# A nanobody on the surface of thioredoxin

The surface this nanobody covers on thioredoxin from Actinomycetota takes in a short helix, the loop that follows it and a neighboring strand. At one edge lies the Trp-Cys-Gly-Pro-Cys motif that thioredoxins use to reduce disulfides.

Target sequence: MITLTTENFEEQVLKSDQPVLVDFWAEWCGPCRMVAPVLEQIEAERGLTIGKLNTDENPEIMAKYGVMGIPTLILFENGEPVKRVVGAKPKRLLESDLGLV

Starting nanobody: EVQLVESGGGLVQPGGSLRLSCAASDYPVSSLNMGWYRQAPGKGREFVAAIYRTGLIGYADSVKGRFTISRDNSKNTVYLQMNSLRAEDTAVYYCAAARSYYDYGEYWGQGTQVTVSS

The two are predicted to dock like this:
């Protein structure tokens, strides 16, 4: 998974020619740790580009996309957010909510 | 359990203004990340503006410079001042909140209709 920051977000997410799933997380977030292995499985199985953005270190990006609770997953396509999932969910539900099935 | 009630929607002419209110109960707004989303007919729900418990504020590009989010802790209420309204702003506006201490989903209000039409 890509480590996203305020400095690389435009290049890695907004200018990407491929869909990018962004995981908004923080160190204190227990459910964020539960979703991480699910995202690793999805990345490996589907070849989906996935990045992680630490909300404590990059609050400007969090605010720009209205992330109010974590974990939050936002799927970007052509530089635009197209799907949003809040909270930790089992892999099957995550894939369904993100439109990957 | 956070309860959110929106008000202030209505019919307004292009170029006009409205102020939306989101009154919270059972939890202080000073301890919430709060924001506004909107949904136009036949479209998905779109982020509009957020105010975080830290005081950080974010806006969607489509409303930046025209809309202002604010918080009044004494009234436990978040406001969205909408100026220079356009037909494209027509939507149901939803207030949303999340607890920064909890890892669970968001709380949503019932929505308030804003219609911009001549």
């Amino acid at each position: 998974m890509i480590t996203l920051t305020t400095e690389n977000f435009e290049e890695q997410v907004l200018k990407s020619d491929q869909p990018v799933l962004v995981d908004f997380w923080a160190e204190w977030c227990g459910p964020c740790r539960m979703v991480a292995p699910v995202l690793e499985q999805i990345e490996a199985e589907r070849g989906l580009t996935i990045g992680k953005l630490n909300t404590d270190e990059n609050p400007e990006i969090m605010a720009k996309y209205g992330v109010m609770g974590i974990p939050t997953l936002i799927l970007f396509e052509n530089g635009e957010p197209v799907k949003r999932v809040v909270g930790a969910k089992p892999k099957r539900l995550l894939e369904s909510d993100l439109g990957l099935v | 359990e956070v309860q959110l009630v929106e008000s202030g929607g209505g019919l307004v002419q292009p170029g006009g203004s409205l102020r939306l209110s989101c009154a919270a109960s059972d939890y202080p707004v000073s301890s919430l990340n709060m924001g506004w989303y909107r949904q136009a007919p036949g479209k998905g729900r779109e982020f509009v503006a957020a105010i975080y418990r830290t005081g950080l504020i974010g806006y969607a590009d489509s409303v930046k410079g025209r809309f202002t989010i604010s918080r009044d802790n004494s009234k436990n209420t978040v406001y969205l001042q909408m100026n220079s309204l356009r037909a494209e702003d027509t939507a149901v506006y939803y207030c949303a909140a999340a607890r920064s201490y909890y890892d669970y989903g968001e709380y949503w209000g019932q929505g308030t209709q804003v219609t911009v039409s001549s």

Residues are numbered sequentially along each chain, without an antibody numbering scheme. All structures and outcomes here came from a prediction model, not from measurement, and real binding may differ.

At the start, the binder's CDR2 lay against the target's P59 to V67, and binder residues N33, Y37 and A98 surrounded target M68. The binder's framework F47 rested on target Y65 and G66, while its Y37 and E106 made polar contacts with target R84. A script chose the substitutions, and each step was compared with the working design, the best one up to that point.

## CDR1, CDR2 and the target's helix and loop

Step 1 combined N33I in CDR1 with Y52L in CDR2. Binder N33 had touched target M68 and hydrogen bonded to its backbone. Binder Y52 had lain against target M62, A63, V67 and M68, with hydrogen bonds to the backbone of M62 and V67. The model output was greatly impaired binding, with no reliable placement of the nanobody. Neither new side chain can hydrogen bond, a plausible cause, though the pair could not show which loss mattered.

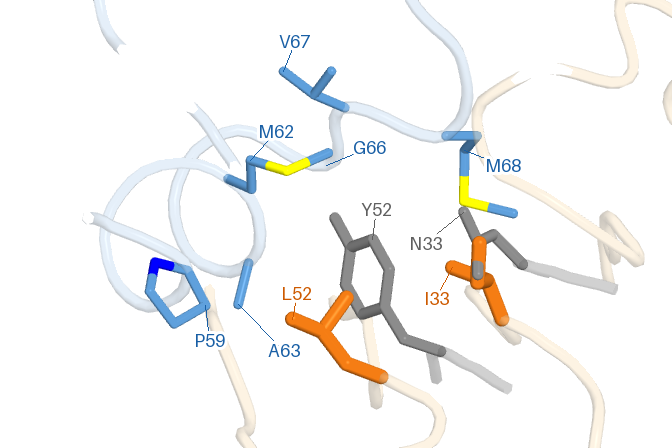
Y52L and N33I near target P59, M62, A63 and G66 to M68, with old side chains gray, new ones orange and target residues blue. Dashes in these pictures mark polar contacts in a single prediction; only those that persist from model to model count as bonds in the text.

Step 2 made Y52R alone, replacing the same tyrosine against the target's helix and loop. Given this substitution, the model expected much diminished binding, and it could not settle on a pose. Arginine can donate hydrogen bonds, but a flexible, charged chain is probably a poor stand-in for a flat ring among methionines and a valine.

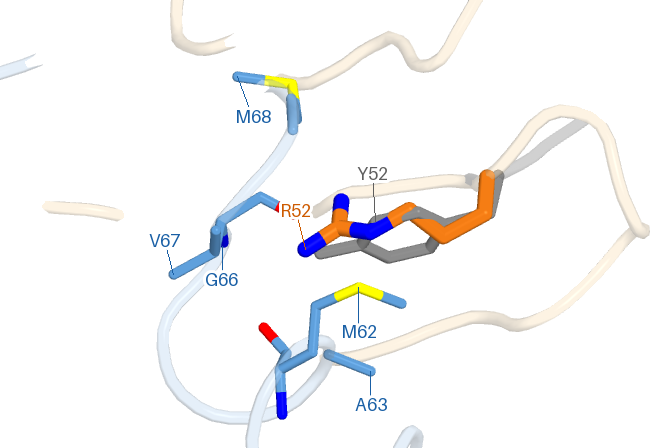
Y52R, laid onto the earlier design's pose, with target M62, A63 and G66 to M68.

Step 3 modeled G58V in CDR2, where the glycine had only grazed target A63. It appeared to impair predicted binding severely, and the pose became uncertain. So slight a contact does not explain this, but a branched side chain may have lacked room or strained the binder's backbone.

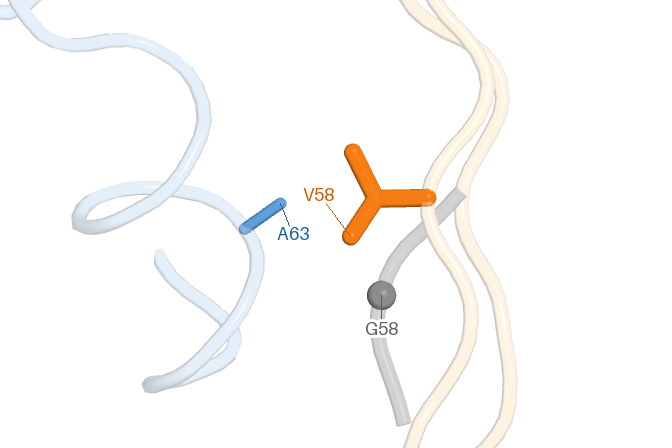
G58V beside target A63.

Step 4 paired N33I with Y52F, at the binder positions that had bonded to the backbone of target M68, M62 and V67. Predicted binding deteriorated, again without a dependable pose. Phenylalanine keeps tyrosine's ring and drops its hydroxyl, so the result fit a role for that hydroxyl, although N33I could also have been responsible.

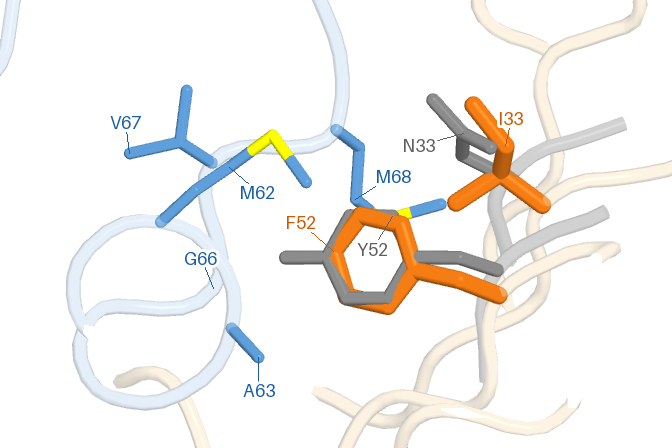
Y52F and N33I with target M62, A63 and G66 to M68.

Step 5 was Y59M, at a CDR2 tyrosine that had brushed target A63 and K64. The model reported essentially unaltered binding. Methionine brushed the same residues, suggesting that the ring contributed little here. The starting nanobody remained the working design.

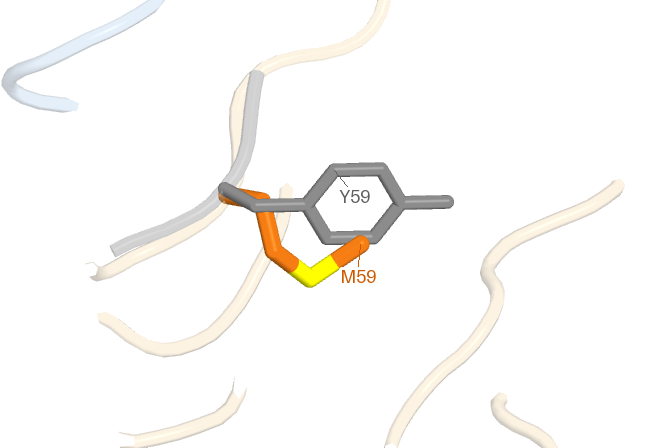
Y59M in the binder, with no target residue close enough to draw.

## CDR3 and the rim of the interface

Step 6 made Y102R in CDR3, where the tyrosine had made glancing contact with target I70. The model expected about the same binding. The arginine found no lasting partner on the target, and there had apparently been little contact to lose.

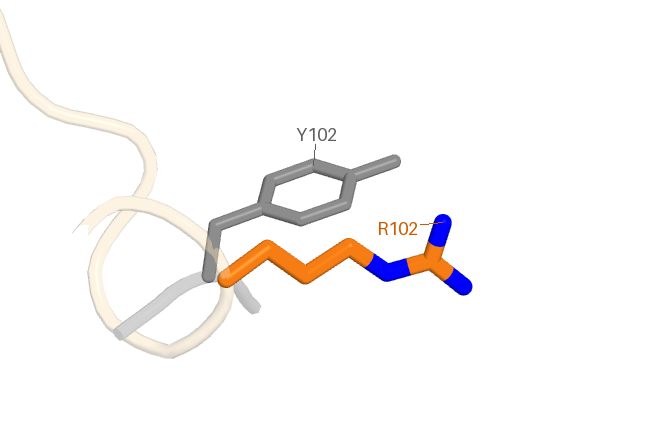
Y102R in the binder, with no target residue within drawing range.

Step 7 joined Y52I to E106F. Binder Y52 had bonded to the target's backbone at M62 and V67, and E106 in CDR3 had formed a salt bridge with target R84. The pair appeared to impair predicted binding, and no trustworthy pose emerged. Both swaps removed polar groups that had partners on the target, so either could have been costly.

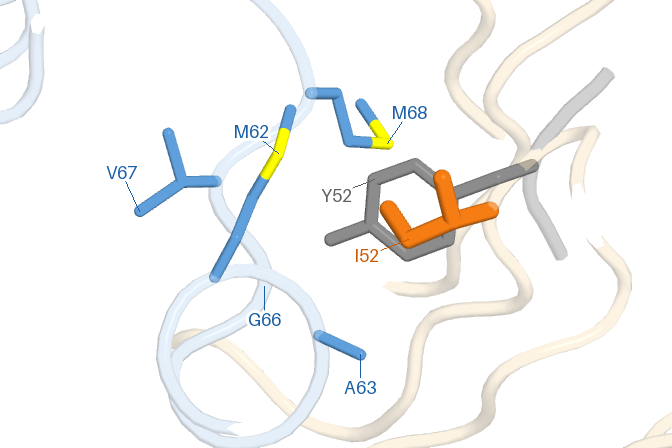
Y52I with target M62, A63 and G66 to M68.

Step 8 combined A98L with E106F, changing the binder alanine against target M68 and the glutamate paired with target R84. Predicted binding deteriorated sharply, and the model could not place the binder with confidence. Leucine may have crowded M68, and phenylalanine cannot balance an arginine's charge, but the effects were not separated.

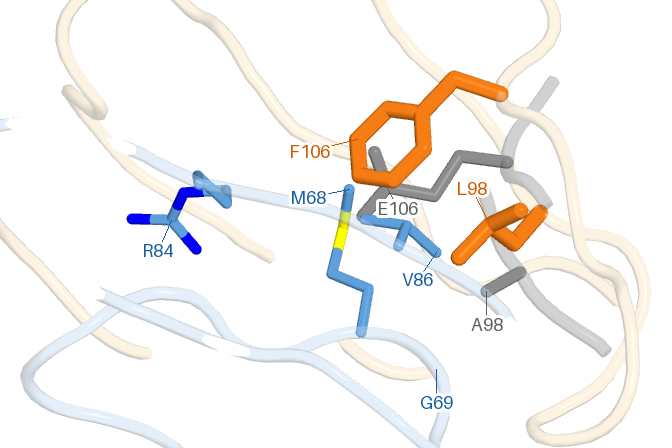
E106F and A98L with target M68, G69, R84 and V86.

Step 9 was D103N, at a CDR3 aspartate that had just reached target I70. The model output was comparable binding. The asparagine held no consistent contact, and the lost negative charge seemed unimportant at this spot.

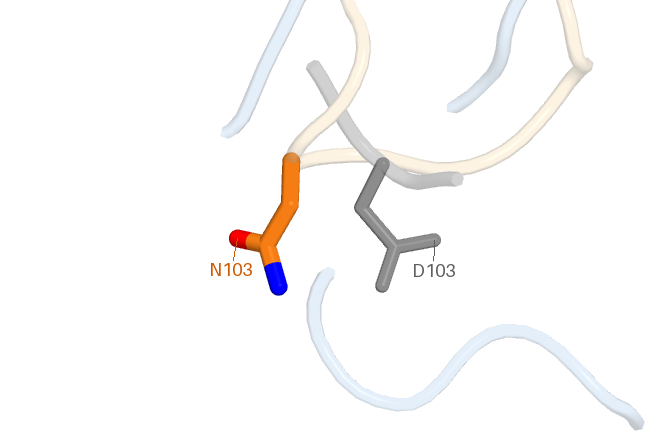
D103N, with the old binder laid onto the new pose and no target residue near enough to draw.

Step 10 tried Y59L, returning to the binder tyrosine that skimmed target A63 and K64. Expected binding was unaltered. Leucine kept those light contacts, as methionine had, which suggested a tolerant position. The working design was still the starting sequence.

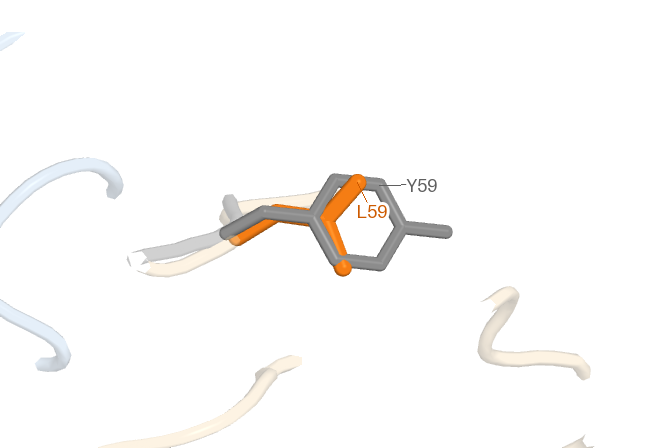
Y59L in the binder, with no target residue close enough to show.

## The binder's loops and the target's active-site edge

Step 11 combined R53T in CDR2 with Y102R. Binder R53 had had no stable contact with the target, and Y102 had grazed target I70. The pair appeared to enhance predicted binding, and it became the working design. Binder T53 made no stable contact either, while R102 lightly touched target W28. Since Y102R alone had been neutral, the gain pointed to R53T, by itself or together with R102. The contacts did not reveal why.

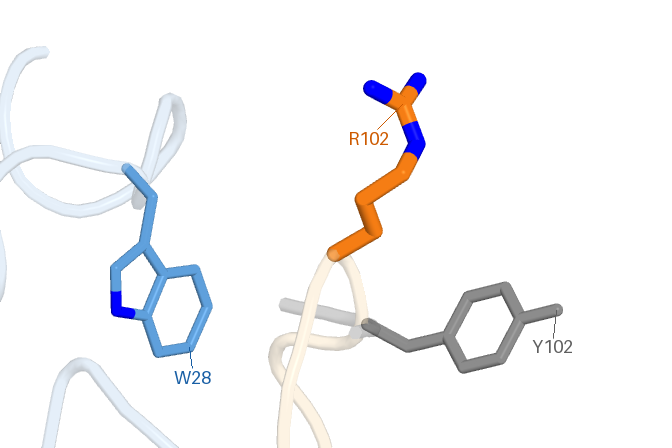
Y102R beside target W28.

Step 12 made S100L and Y104F in CDR3. Binder S100 had brushed target W28, and Y104 had rested against target C29, P31 and I70. Predicted binding remained comparable, and the pair was not kept. The leucine had no regular contact, and the phenylalanine retained only P31. A ring against that proline may have been enough, unless the two substitutions offset each other.

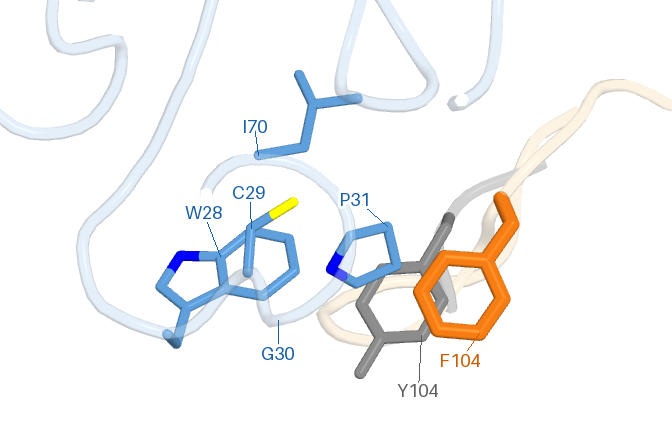
Y104F with target W28 to P31 and I70.

Step 13 introduced A98R and Y104R, replacing the binder alanine on target M68 and the ring on target C29, P31 and I70. The model reported impaired binding. Binder R98 lay against target M68 and G69, but R104 lost steady contact. Binder Y101 gained contacts with target M62 and M68, and R102 settled against target W28. Meanwhile, binder Y37 and E106 lost their bonds to target R84, and Y52 lost its bond to the M62 backbone. The long, charged side chains seemed to have shifted the interface at the expense of its polar anchors, and the pair was dropped.

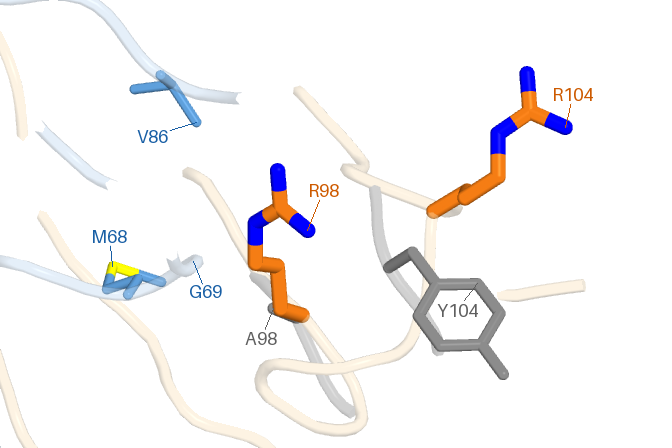
Y104R and A98R with target M68, G69 and V86, the old binder laid onto the new pose.

Step 14 was S100A alone, at the binder serine that had skimmed target W28. The model expected improved binding, and this became the working design, retaining R53T and Y102R. The alanine had no persistent contact itself, but binder Y104 now reached target W28, while binder Y37 let go of target M68. The benefit was probably indirect, perhaps a small change in how CDR3 sat against the tryptophan.

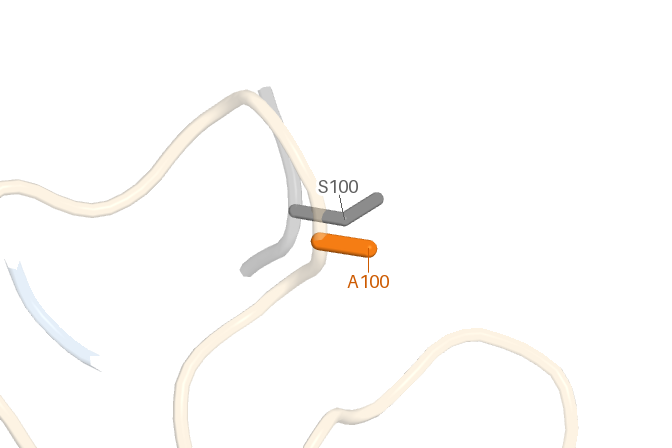
S100A in the binder, with no target residue close enough to draw.

## Side chains facing the helix and the tryptophan

Step 15 modeled Y52L alone. In the working design, this binder tyrosine lay on target M62, A63 and V67 and bonded to the backbone of M62 and V67. The substitution appeared to impair predicted binding greatly. Leucine still touched M62 and A63, but lost V67 and the hydrogen bonds. Binder N33 gained a backbone bond to target M68 and binder A96 reached the same residue, while binder L56 left target A63 and E106 lost a bond to the target's G69 backbone. Hydrophobic contact alone evidently fell short. Together with the arginine result, this suggested that the site needs both a ring and a well-placed hydroxyl.

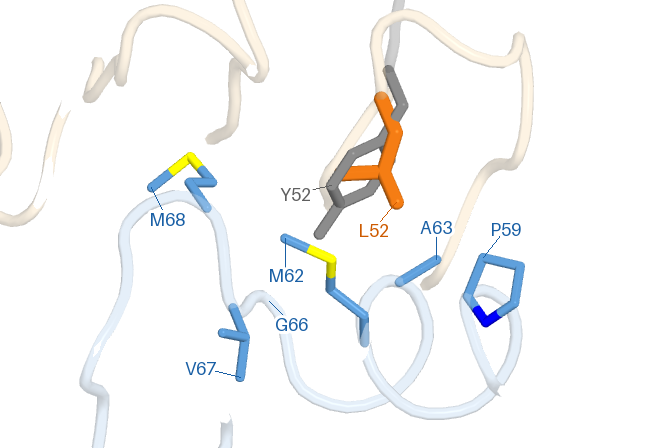
Y52L with target P59, M62, A63 and G66 to M68.

Step 16 paired Y101S with R102Y. Binder Y101 had rested on target W28, which R102 had grazed. Predicted binding deteriorated. The serine only skimmed W28, and the restored tyrosine brushed target P31. Binder Y104 lost target W28 and C29, and E106 lost its bond to target G69, though binder N33 and Y37 gained contacts with target M68. Thinner aromatic cover over W28 was a plausible cause, but neither substitution was isolated.

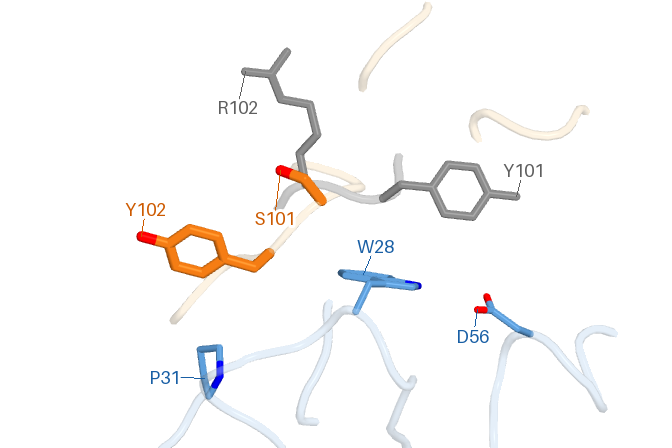
R102Y and Y101S with target W28, P31 and D56.

Step 17 made L56N in CDR2, where the leucine had lain against target P59 and A63. The model output was weaker binding. Asparagine kept only P59, and elsewhere binder N33 parted from target M68 and binder F47 from target K64. A polar amide probably suited this nonpolar patch of helix less well than leucine.

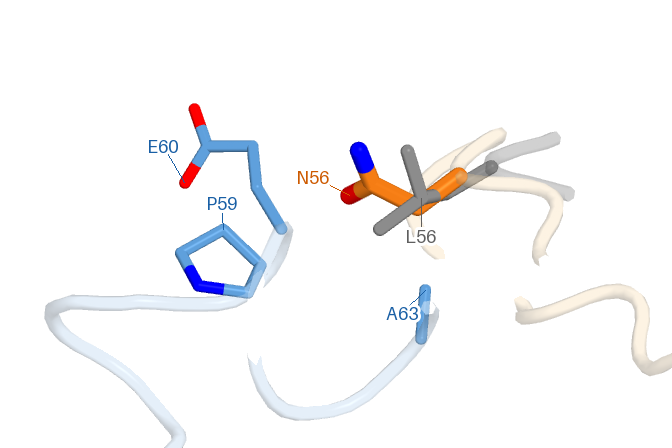
L56N with target P59, E60 and A63.

## What this surface asks of a binder

The best design overall came from step 14 and carried R53T, S100A and Y102R. Its predicted binding was far better than the starting nanobody's, with moderate confidence in the modeled interface.

Final nanobody: EVQLVESGGGLVQPGGSLRLSCAASDYPVSSLNMGWYRQAPGKGREFVAAIYTTGLIGYADSVKGRFTISRDNSKNTVYLQMNSLRAEDTAVYYCAAARAYRDYGEYWGQGTQVTVSS

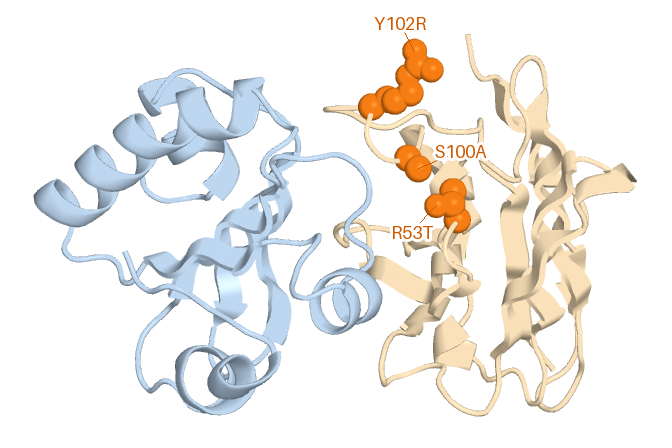
The whole final complex, with the target pale blue, the binder pale orange and side chains that differ from the start as orange spheres.

The predictions favored keeping the central contacts and adjusting their surroundings. The clearest preference was for tyrosine at binder position 52, covering target M62, A63 and V67 while bonding to the backbone. Nearby, they favored nonpolar leucine at 56 against target P59 and A63, and glycine at 58.

Evidence elsewhere came mostly from paired substitutions. It was consistent with asparagine at binder 33 and a small residue at 98 beside target M68, glutamate at 106 opposite target R84, and aromatic rings at 101 and 104 over target W28 to P31. The binder's Y37 and F47 also sat in the interface but were never varied. At the rim, the model favored alanine at binder 100 and threonine at 53 alongside arginine at 102, and it tolerated the changes tried at 59 and 103.

The predictions argued against adding bulk at binder 58 or 98, making 56 polar, and trading side chains that bond to the target's backbone or R84 for purely hydrophobic ones.